The surface covered by the binder combines an N-terminal strand of the target with the helices beside it, offering backbone groups for hydrogen bonding and hydrophobic side chains ringed by charges. The target is a bacterial type II toxin of the RelE/ParE family, and the binder is a nanobody.

Target sequence: MRLEITEPAEKDLADLDKTGRRIKVALDRLLTYPQAVDLKKLQGSPERWRLRVGDWRVILRLDRGQGVLYVLRIRHRREAYR

Starting nanobody sequence: QVQLQESGGGLVQAGGSLRLSCAASGRTISTYAMGWFRKAPGKEREFVAAINGNGGSTYYADSVKGRFAFSRDNAKNTVYLQMNSLKPEDTAVYYCVANELKFLLSNSESLYDYWGQGTQVTVSS

Predicted structure:
């Protein structure tokens, strides 16, 4: 499984110092032990997931055919409903 | 913290080979995600190769696939980039990068917290 960070998510992550590190750790755990992270499958297509890390939400897209997990956005919980 | 020191760069003719080394100190990197990026004058820094800390799975930029090989020697706390069939377009400063994350395999600069100083590779025509 390969992880790709999209350009919008790169910008989101760049402004997060300590929180950015926590999100990276959670992404690493997700790849090996998804039961240890707060993960919810979202409705619709393509297949998307929400990873919760404290007050932050990481929006992910899974491409099973290519074995790639895309990080689409990293949003504060107040912003994640937009 | 971990310190990364690249070596093995230099001047080589097109079609030639070089092996870059990246030795780590301060921490054992046997389970770290590692990568190589390069910066040519007048261009943005670009991804070259990644190797994860679990099983040594690798991923390469299309421009180097089939010519470059990334490997890990945990006994020496060192990773290598074997560069074959070098082209003038491969001329750049090559940076070794790392993160203590084990399972990530990524071409994204933002995932790598530790950066070496770089080693110059110059490929003449």
């Amino acid at each position: 499984m390969r992880l790709e960070i999209t350009e919008p998510a790169e910008k989101d992550l760049a402004d997060l110092d300590k929180t950015g590190r926590r999100i990276k750790v959670a992404l690493d755990r997700l790849l090996t032990y998804p039961q240890a992270v707060d993960l919810k499958k979202l409705q619709g297509s393509p297949e998307r997931w929400r990873l919760r890390v404290g007050d932050w939400r990481v929006i992910l897209r899974l491409d099973r055919g290519q074995g790639v997990l895309y990080v689409l956005r990293i949003r504060h919980r107040r912003e994640a409903y937009r | 913290q971990v310190q990364l020191q690249e070596s093995g760069g230099g001047l080589v003719q097109a079609g030639g080979s070089l092996r870059l080394s990246c030795a780590a100190s301060g921490r054992t990197i046997s389970t770290y995600a590692m990568g190589w990026f390069r910066k040519a004058p007048g261009k943005e820094r670009e991804f070259v190769a990644a190797i994860n800390g679990n099983g040594g799975s690798t991923y390469y930029a299309d421009s180097v696939k089939g010519r470059f090989a990334f490997s890990r020697d945990n006994a020496k706390n060192t990773v290598y980039l074997q560069m074959n069939s070098l082209k003038p377009e491969d001329t750049a400063v090559y940076y070794c990068v790392a993160n203590e994350l084990k399972f990530l395999l990524s071409n994204s600069e933002s995932l790598y917290d530790y950066w070496g100083q770089g080693t110059q590779v110059t490929v003449s025509s």

Residues are numbered sequentially along each chain, not by an antibody scheme. The nanobody makes its contacts through CDR3, between Glu100 and Asp113, and through Tyr59 of CDR2. All structures and binding changes described here are computed predictions, not measurements. Each design mutates the working design, the best so far, and is compared with it; mutations are carried forward only where stated.

## Design 1: Tyr59Arg

Tyr59Arg replaces the CDR2 ring that rests against Arg2 on the target's strand. This binder is predicted to bind far less avidly than the starting design. It has no reliable docked arrangement, but repulsion between the two arginines is a plausible cause.

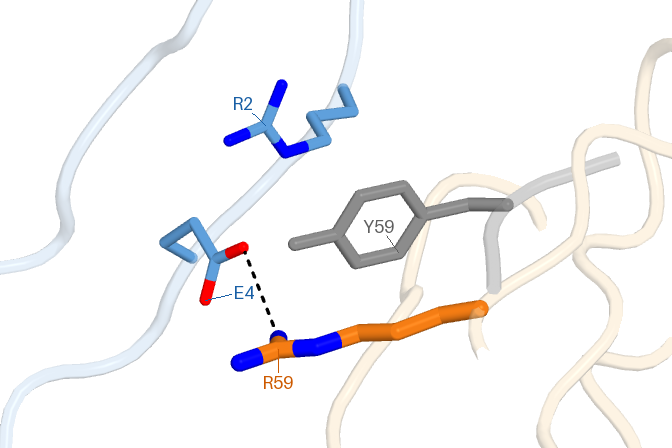
Tyr59Arg near target Arg2 and Glu4, with the old side chain gray, the new one orange and target residues blue. Each close-up shows one of several predicted models, with close polar atoms joined by dashes; the text follows the consensus of the predictions, so the two can differ.

## Design 2: Lys102Arg

Lys102Arg alters a CDR3 residue whose backbone hydrogen-bonds to Asp28 on a target helix. The mutation is expected to weaken the complex. The variant cannot be placed with confidence, and since charge is conserved and the original bond uses the backbone, the contacts offer no explanation.

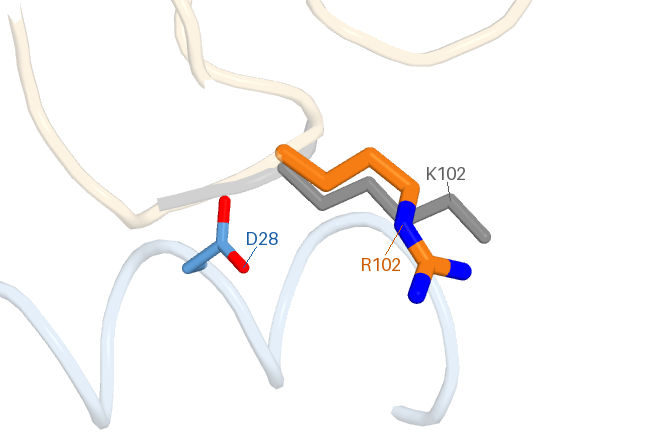
Lys102Arg, laid onto the earlier design's pose, beside target Asp28.

## Design 3: Leu104His and Asn107His

Leu104His changes a residue that lies against target Leu3, Asp28 and Leu31 and bonds to Asp28 through its backbone, while Asn107His changes one touching target Glu4. The predicted interface is much poorer than that of the working design, and no dependable pose emerges. A polar ring may suit the target's leucines badly, though the two effects cannot be separated.

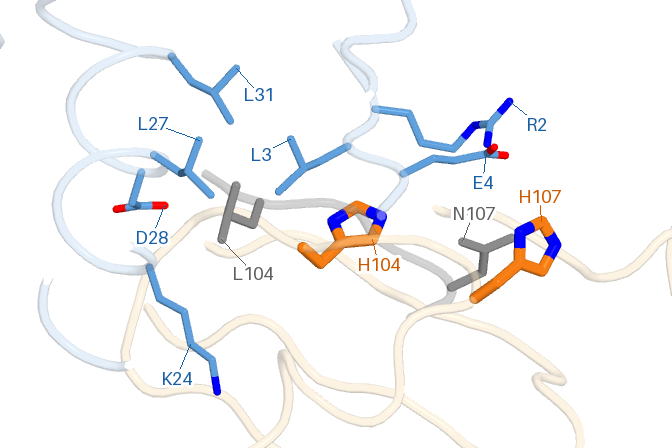
Leu104His and Asn107His, laid onto the earlier design's pose, near target Leu3, Glu4, Asp28 and Leu31.

## Design 4: Phe103His and Leu104Ile

Phe103His replaces a ring lying against target Asp28 and Thr32, and Leu104Ile reshapes its neighbor, which touches target Leu3, Asp28 and Leu31. The computed effect on binding is strongly favorable, and this becomes the working design.

His103 keeps the phenylalanine's contacts, Ile104 keeps Asp28 and Leu31 but leaves Leu3, and both retain their backbone bonds to Asp28. Histidine may suit its polar surroundings, and isoleucine's branching may steady the loop, but this design cannot apportion the credit.

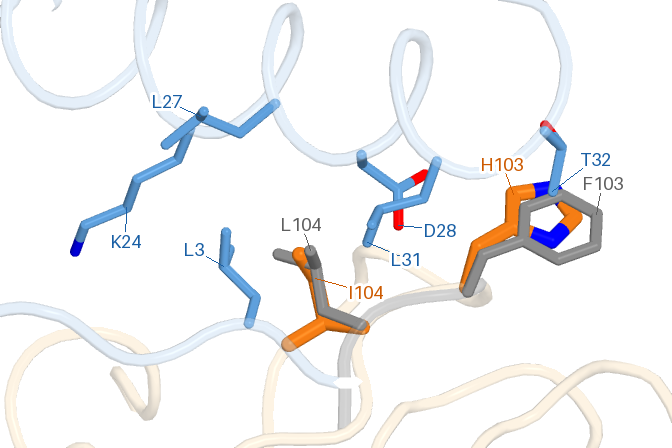
Phe103His and Leu104Ile with target Leu3, Asp28, Leu31 and Thr32.

## Design 5: Leu105Met

Leu105Met alters a residue that pairs with target Leu3, backbone to backbone. According to the model, it probably impairs recognition severely. The pairing survives, and the binder gains contacts from His103 to target Leu31 and from Ile104 to target Lys24 and Leu27. However, binder Ser108 loses its hydrogen bond to the backbone of target Ile5, suggesting that the loop shifts at the expense of its hold on the strand.

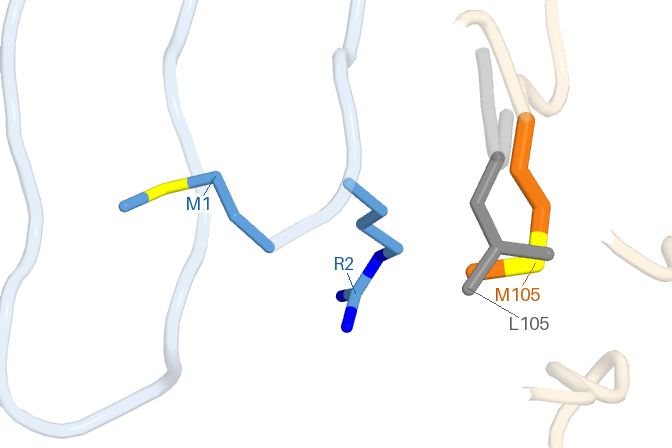
Leu105Met near target Met1 and Arg2.

## Design 6: Leu101Trp and Leu111Phe

Leu101Trp enlarges a side chain touching target Lys24, Val25 and Asp28, and Leu111Phe enlarges one touching target Leu3, Ile5 and Lys24. In prediction, the variant performs far worse than the working design. Its placement is uncertain; two aromatic rings may be more than the space around Lys24 can hold.

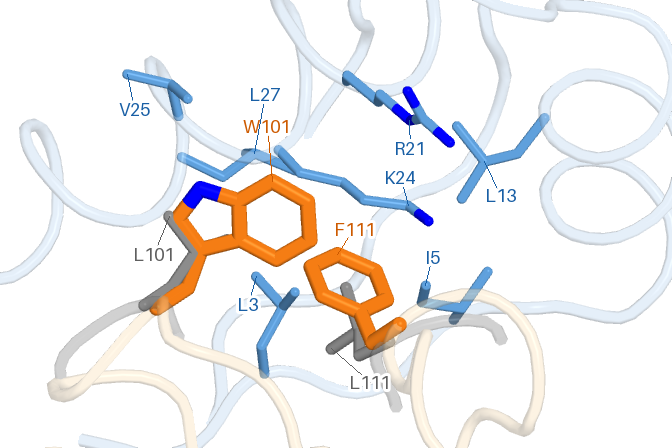
Leu101Trp and Leu111Phe with target Leu3, Ile5, Lys24 and Val25.

## Design 7: Asn107Tyr

Asn107Tyr puts an aromatic ring where asparagine meets Glu4 on the target's strand. The binder is expected to bind much less avidly than the working design. No trustworthy pose is found, so a poor fit for the ring in this part of the loop remains a conjecture.

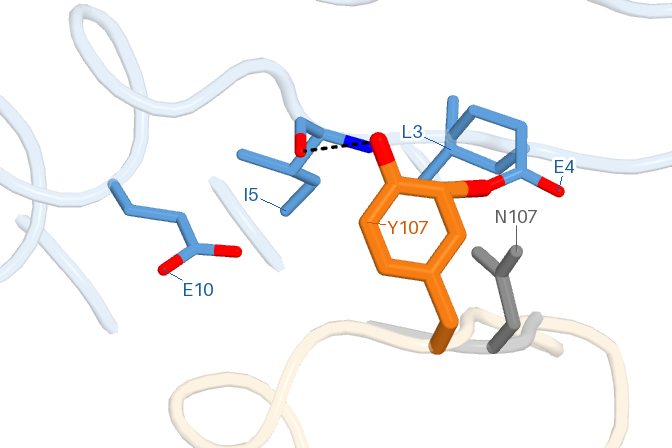
Asn107Tyr near target Leu3, Glu4, Ile5 and Glu10.

## Design 8: Leu111Ile

Leu111Ile moves the branch point of the side chain lying against target Leu3, Ile5 and Lys24. It is predicted to strengthen the complex and is carried into the working design. Ile111 keeps Ile5 and Lys24 but gives up Leu3, while binder Ile104 gains target Leu3 and Leu27, and binder Ser106 also settles against Leu3. The new shape seems to let other loop residues fit the hydrophobic patch more closely.

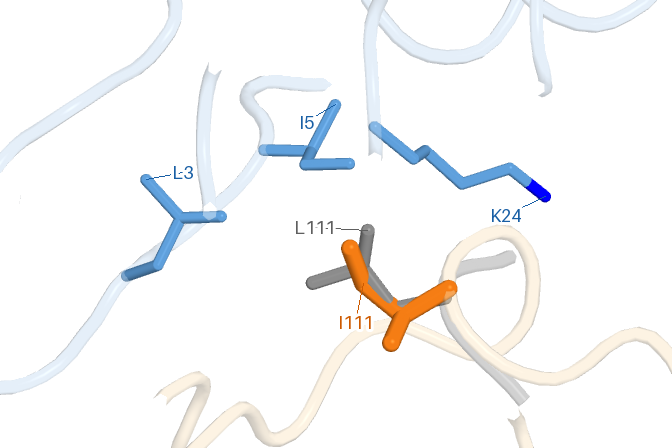
Leu111Ile with target Leu3, Ile5 and Lys24.

## Design 9: Leu101Trp

Leu101Trp now appears alone, replacing the leucine against target Lys24, Val25 and Asp28. The modelled interface is likely worse than that of the working design. Tryptophan keeps these contacts and reaches target Arg21, but binder Ile104 loses target Leu27, and the salt bridge from binder Asp113 to target Lys24 breaks. The ring apparently gains its reach by displacing other contacts.

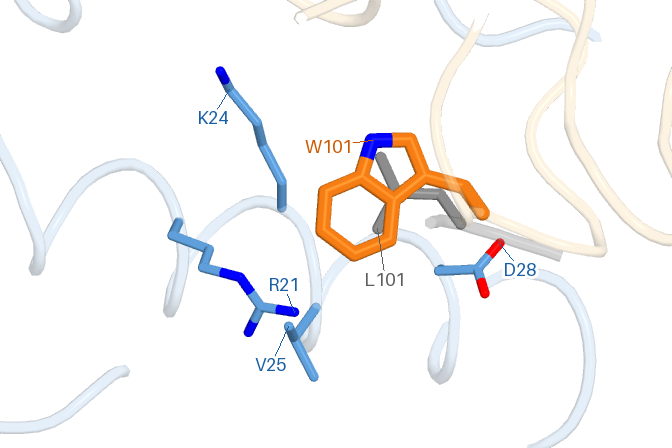
Leu101Trp with target Arg21, Lys24, Val25 and Asp28.

## Design 10: Ser110Asp

Ser110Asp adds a charge to a residue that hydrogen-bonds to target Glu10 and, through its backbone, to target Lys24. The predicted effect on binding is strongly unfavorable. The backbone bond remains, and binder Asp113 gains a salt bridge to target Arg21, but Asp110 sits against Glu10. Exchanging a hydrogen bond for repulsion between carboxylates probably explains the loss.

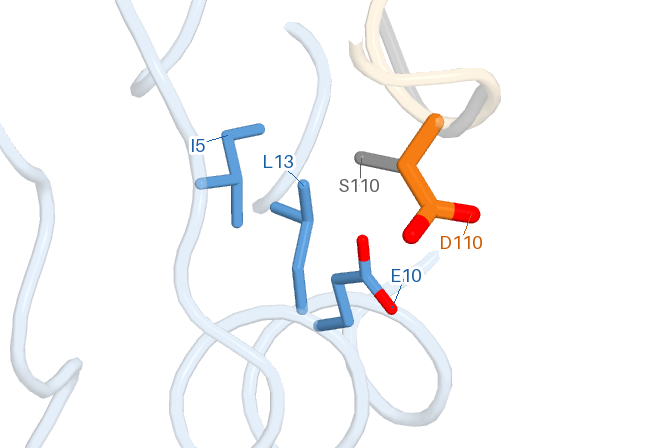
Ser110Asp with target Ile5, Glu10 and Leu13.

## Design 11: Asn107Tyr with Ile111

Asn107Tyr again replaces the asparagine touching target Glu4, this time in a binder carrying Ile111. The model suggests that it greatly impairs recognition. Tyrosine lies against target Arg2 and Glu4, and its backbone bonds to Glu4. These added contacts do not account for the result.

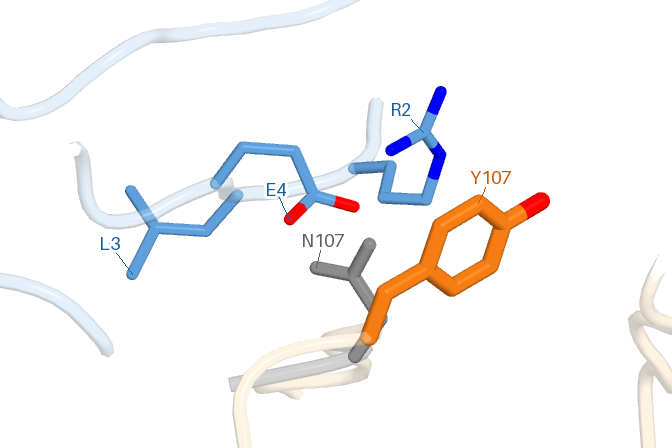
Asn107Tyr with target Arg2, Leu3 and Glu4.

## Design 12: Ser106Ala

Ser106Ala removes the hydroxyl from a serine that touches target Leu3 and hydrogen-bonds to its backbone. The variant is computed to perform worse than the working design. Alanine still touches Leu3 but cannot make the bond, which points to the hydroxyl as the useful feature.

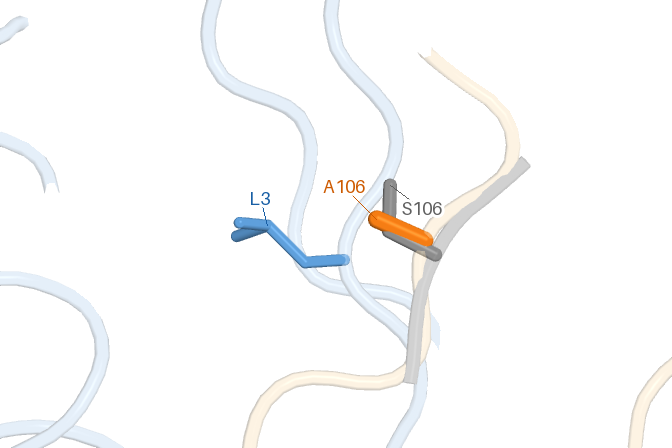
Ser106Ala beside target Leu3.

## Design 13: Asp113Ile

Asp113Ile removes the carboxylate that forms a salt bridge with target Lys24. This binder is predicted to bind about as avidly as the working design, which is retained. Isoleucine makes no lasting contact with the target. The bridge therefore seems to contribute little, as is common when charged groups can be satisfied by water instead.

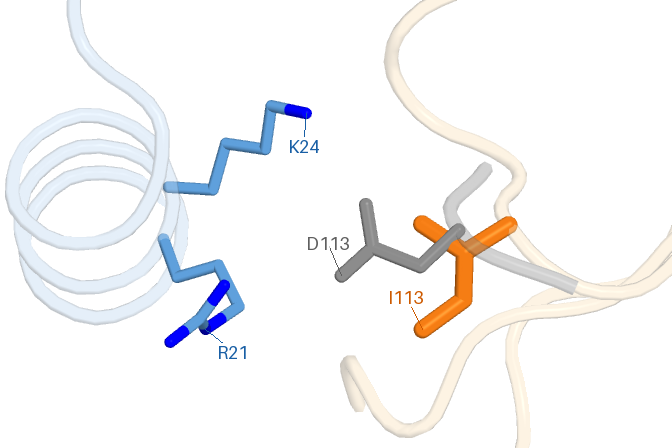
Asp113Ile near target Arg21 and Lys24.

## Design 14: Ser106Trp and Ser108His

Ser106Trp and Ser108His replace serines that touch target Leu3 and Ile5, respectively, and hydrogen-bond to their backbones. Together they are expected to weaken the complex greatly. The variant has no convincing docked position. Rings probably cannot approach the strand as the small hydroxyls do, although neither mutation can be blamed individually.

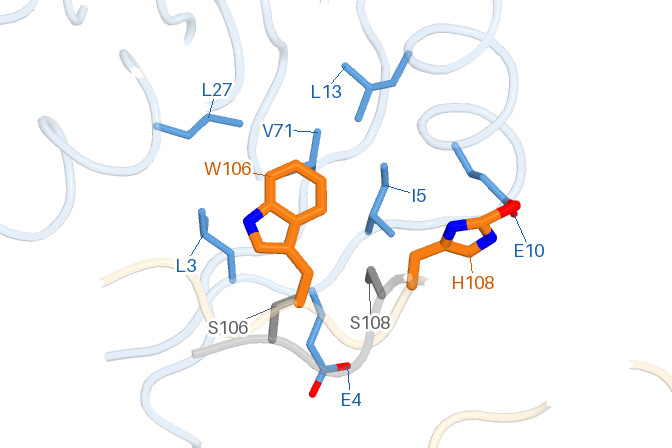
Ser106Trp and Ser108His near target Leu3, Glu4, Ile5 and Glu10.

## Design 15: Ile104Leu

Ile104Leu restores the original residue where isoleucine now touches target Leu3, Leu27, Asp28 and Leu31. The predicted interface is far poorer than that of the working design.

Leucine keeps Leu27 and Asp28, including the backbone bond, but loses Leu3 and Leu31. The binder's hydrogen bonds also rearrange: Tyr59 gains bonds to target Arg2 and Glu4, and His103 gains one to Asp28, while Lys102 loses its bond to Asp28 and Ser108 its bond to target Ile5. Isoleucine's shape thus appears to seat the loop, and it probably contributes to the gain in design 4.

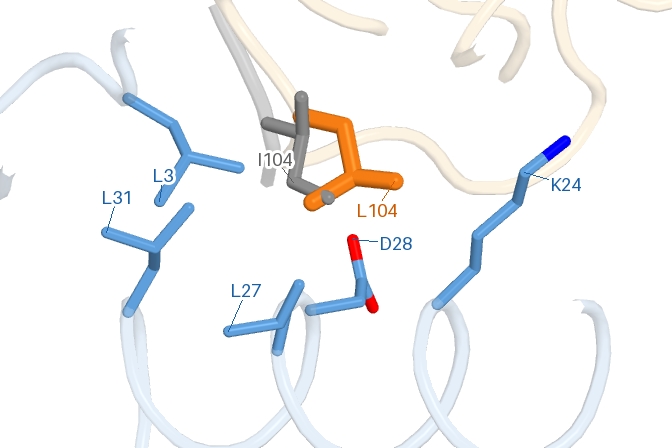
Ile104Leu with target Leu3, Leu27, Asp28 and Leu31.

## Design 16: Ser108Phe and Ser110Asn

Ser108Phe removes the hydroxyl bonded to the backbone of target Ile5, and Ser110Asn changes the serine bonded to target Glu10 and Lys24. The computed effect on binding is highly unfavorable, and the pose is unresolved. Phenylalanine cannot supply the hydrogen bond to the strand and may crowd it, but the asparagine could also be responsible.

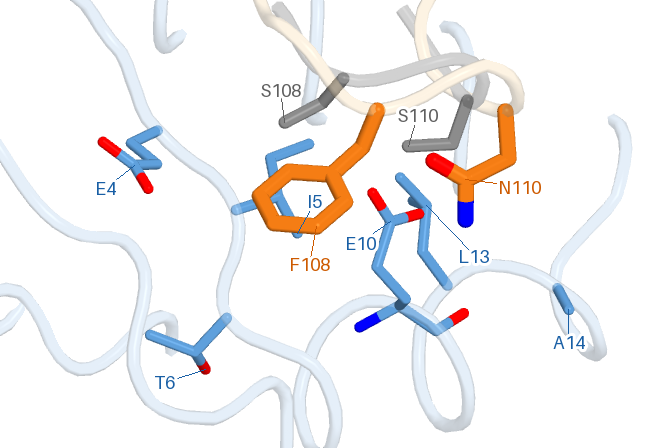
Ser108Phe and Ser110Asn, laid onto the earlier design's pose, near target Ile5, Glu10 and Leu13.

## Design 17: Ser110Arg

Ser110Arg places a positive charge where serine hydrogen-bonds to target Glu10. In the model, it probably impairs recognition. Arginine forms no salt bridge with Glu10 and instead lies against target Leu13 and Ala14. The backbone bond to target Lys24 persists, and binder Asp113 gains a bridge to target Arg21. As with aspartate, the bond to Glu10 is lost, suggesting that a short hydrogen-bond donor matters more here than complementary charge.

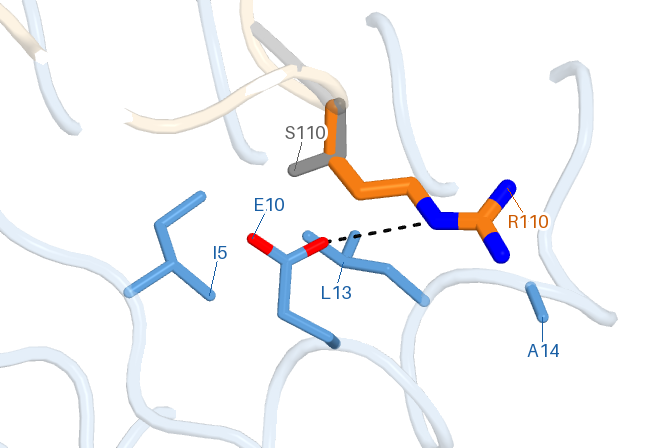
Ser110Arg with target Glu10, Leu13 and Ala14.

## Design 18: Leu101Arg

Leu101Arg introduces a charge into the side chain touching target Lys24, Val25 and Asp28. The variant is predicted to fare worse than the working design. Arginine keeps these contacts but comes close to the like charges of target Arg21 and Lys24. Binder His103 gains a hydrogen bond to Asp28 and binder Asp113 a bridge to Arg21, yet Ile104 loses target Leu27, as it does with tryptophan here. Both larger residues may disturb the loop's fit, with repulsion an added cost for arginine.

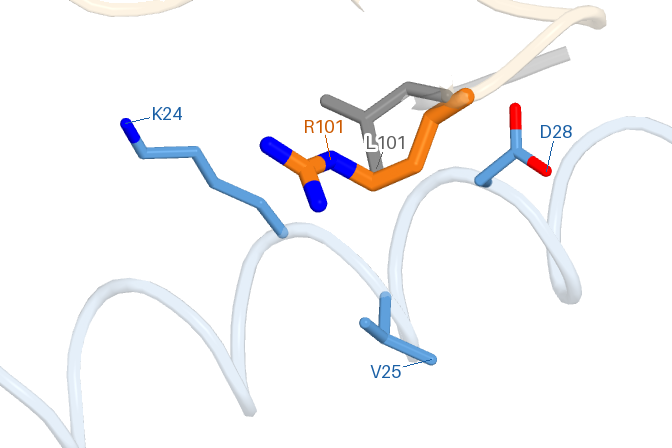
Leu101Arg with target Lys24, Val25 and Asp28.

## Design 19: Asn107Pro

Asn107Pro puts a backbone-constraining residue in place of the asparagine touching target Glu4. The binder is expected to bind more avidly than the working design, and it takes over that role. Proline lies against target Arg2 and Glu4. Because tyrosine reaches the same residues and fares badly, the benefit more likely comes from a compact ring that stiffens the loop between Ser106 and Ser108.

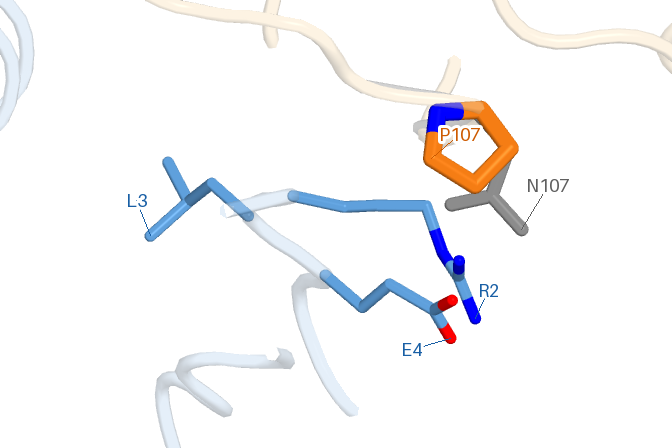
Asn107Pro with target Arg2, Leu3 and Glu4.

## The resulting interface

Design 19 is the best overall, combining Phe103His, Leu104Ile, Asn107Pro and Leu111Ile. It is predicted to bind far better than the starting nanobody, with a confidently modelled interface in which His103 also hydrogen-bonds to target Thr32.

Final sequence: QVQLQESGGGLVQAGGSLRLSCAASGRTISTYAMGWFRKAPGKEREFVAAINGNGGSTYYADSVKGRFAFSRDNAKNTVYLQMNSLKPEDTAVYYCVANELKHILSPSESIYDYWGQGTQVTVSS

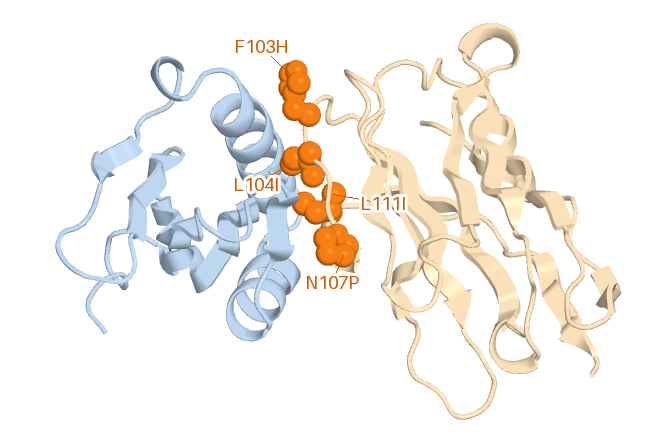
The final complex, with the target pale blue, the binder pale orange and side chains that differ from the start shown as orange spheres.

Along the target's strand, the predictions favor small binder side chains that satisfy the backbone: Ser106 at Leu3 and Ser108 at Ile5, with proline between them and leucine kept at the backbone-paired position 105. Serine is also preferred at 110, facing target Glu10, and tyrosine over arginine at 59, facing target Arg2.

Across the hydrophobic patch, they favor aliphatic residues of a particular shape: Ile104 against target Leu3, Leu27 and Leu31, Ile111 against Ile5, and Leu101 against Val25. Target Asp28 anchors the backbone of binder residues 102 to 104, where lysine is preferred to arginine at 102 and His103 is compatible, though never tested alone. The salt bridge from Asp113 appears dispensable.

The changes to avoid, on these predictions, are bulky replacements at 101 and 106 to 108, charges placed beside like charges on the target, and mutations that sacrifice the serine hydrogen bonds, even when they add contacts elsewhere.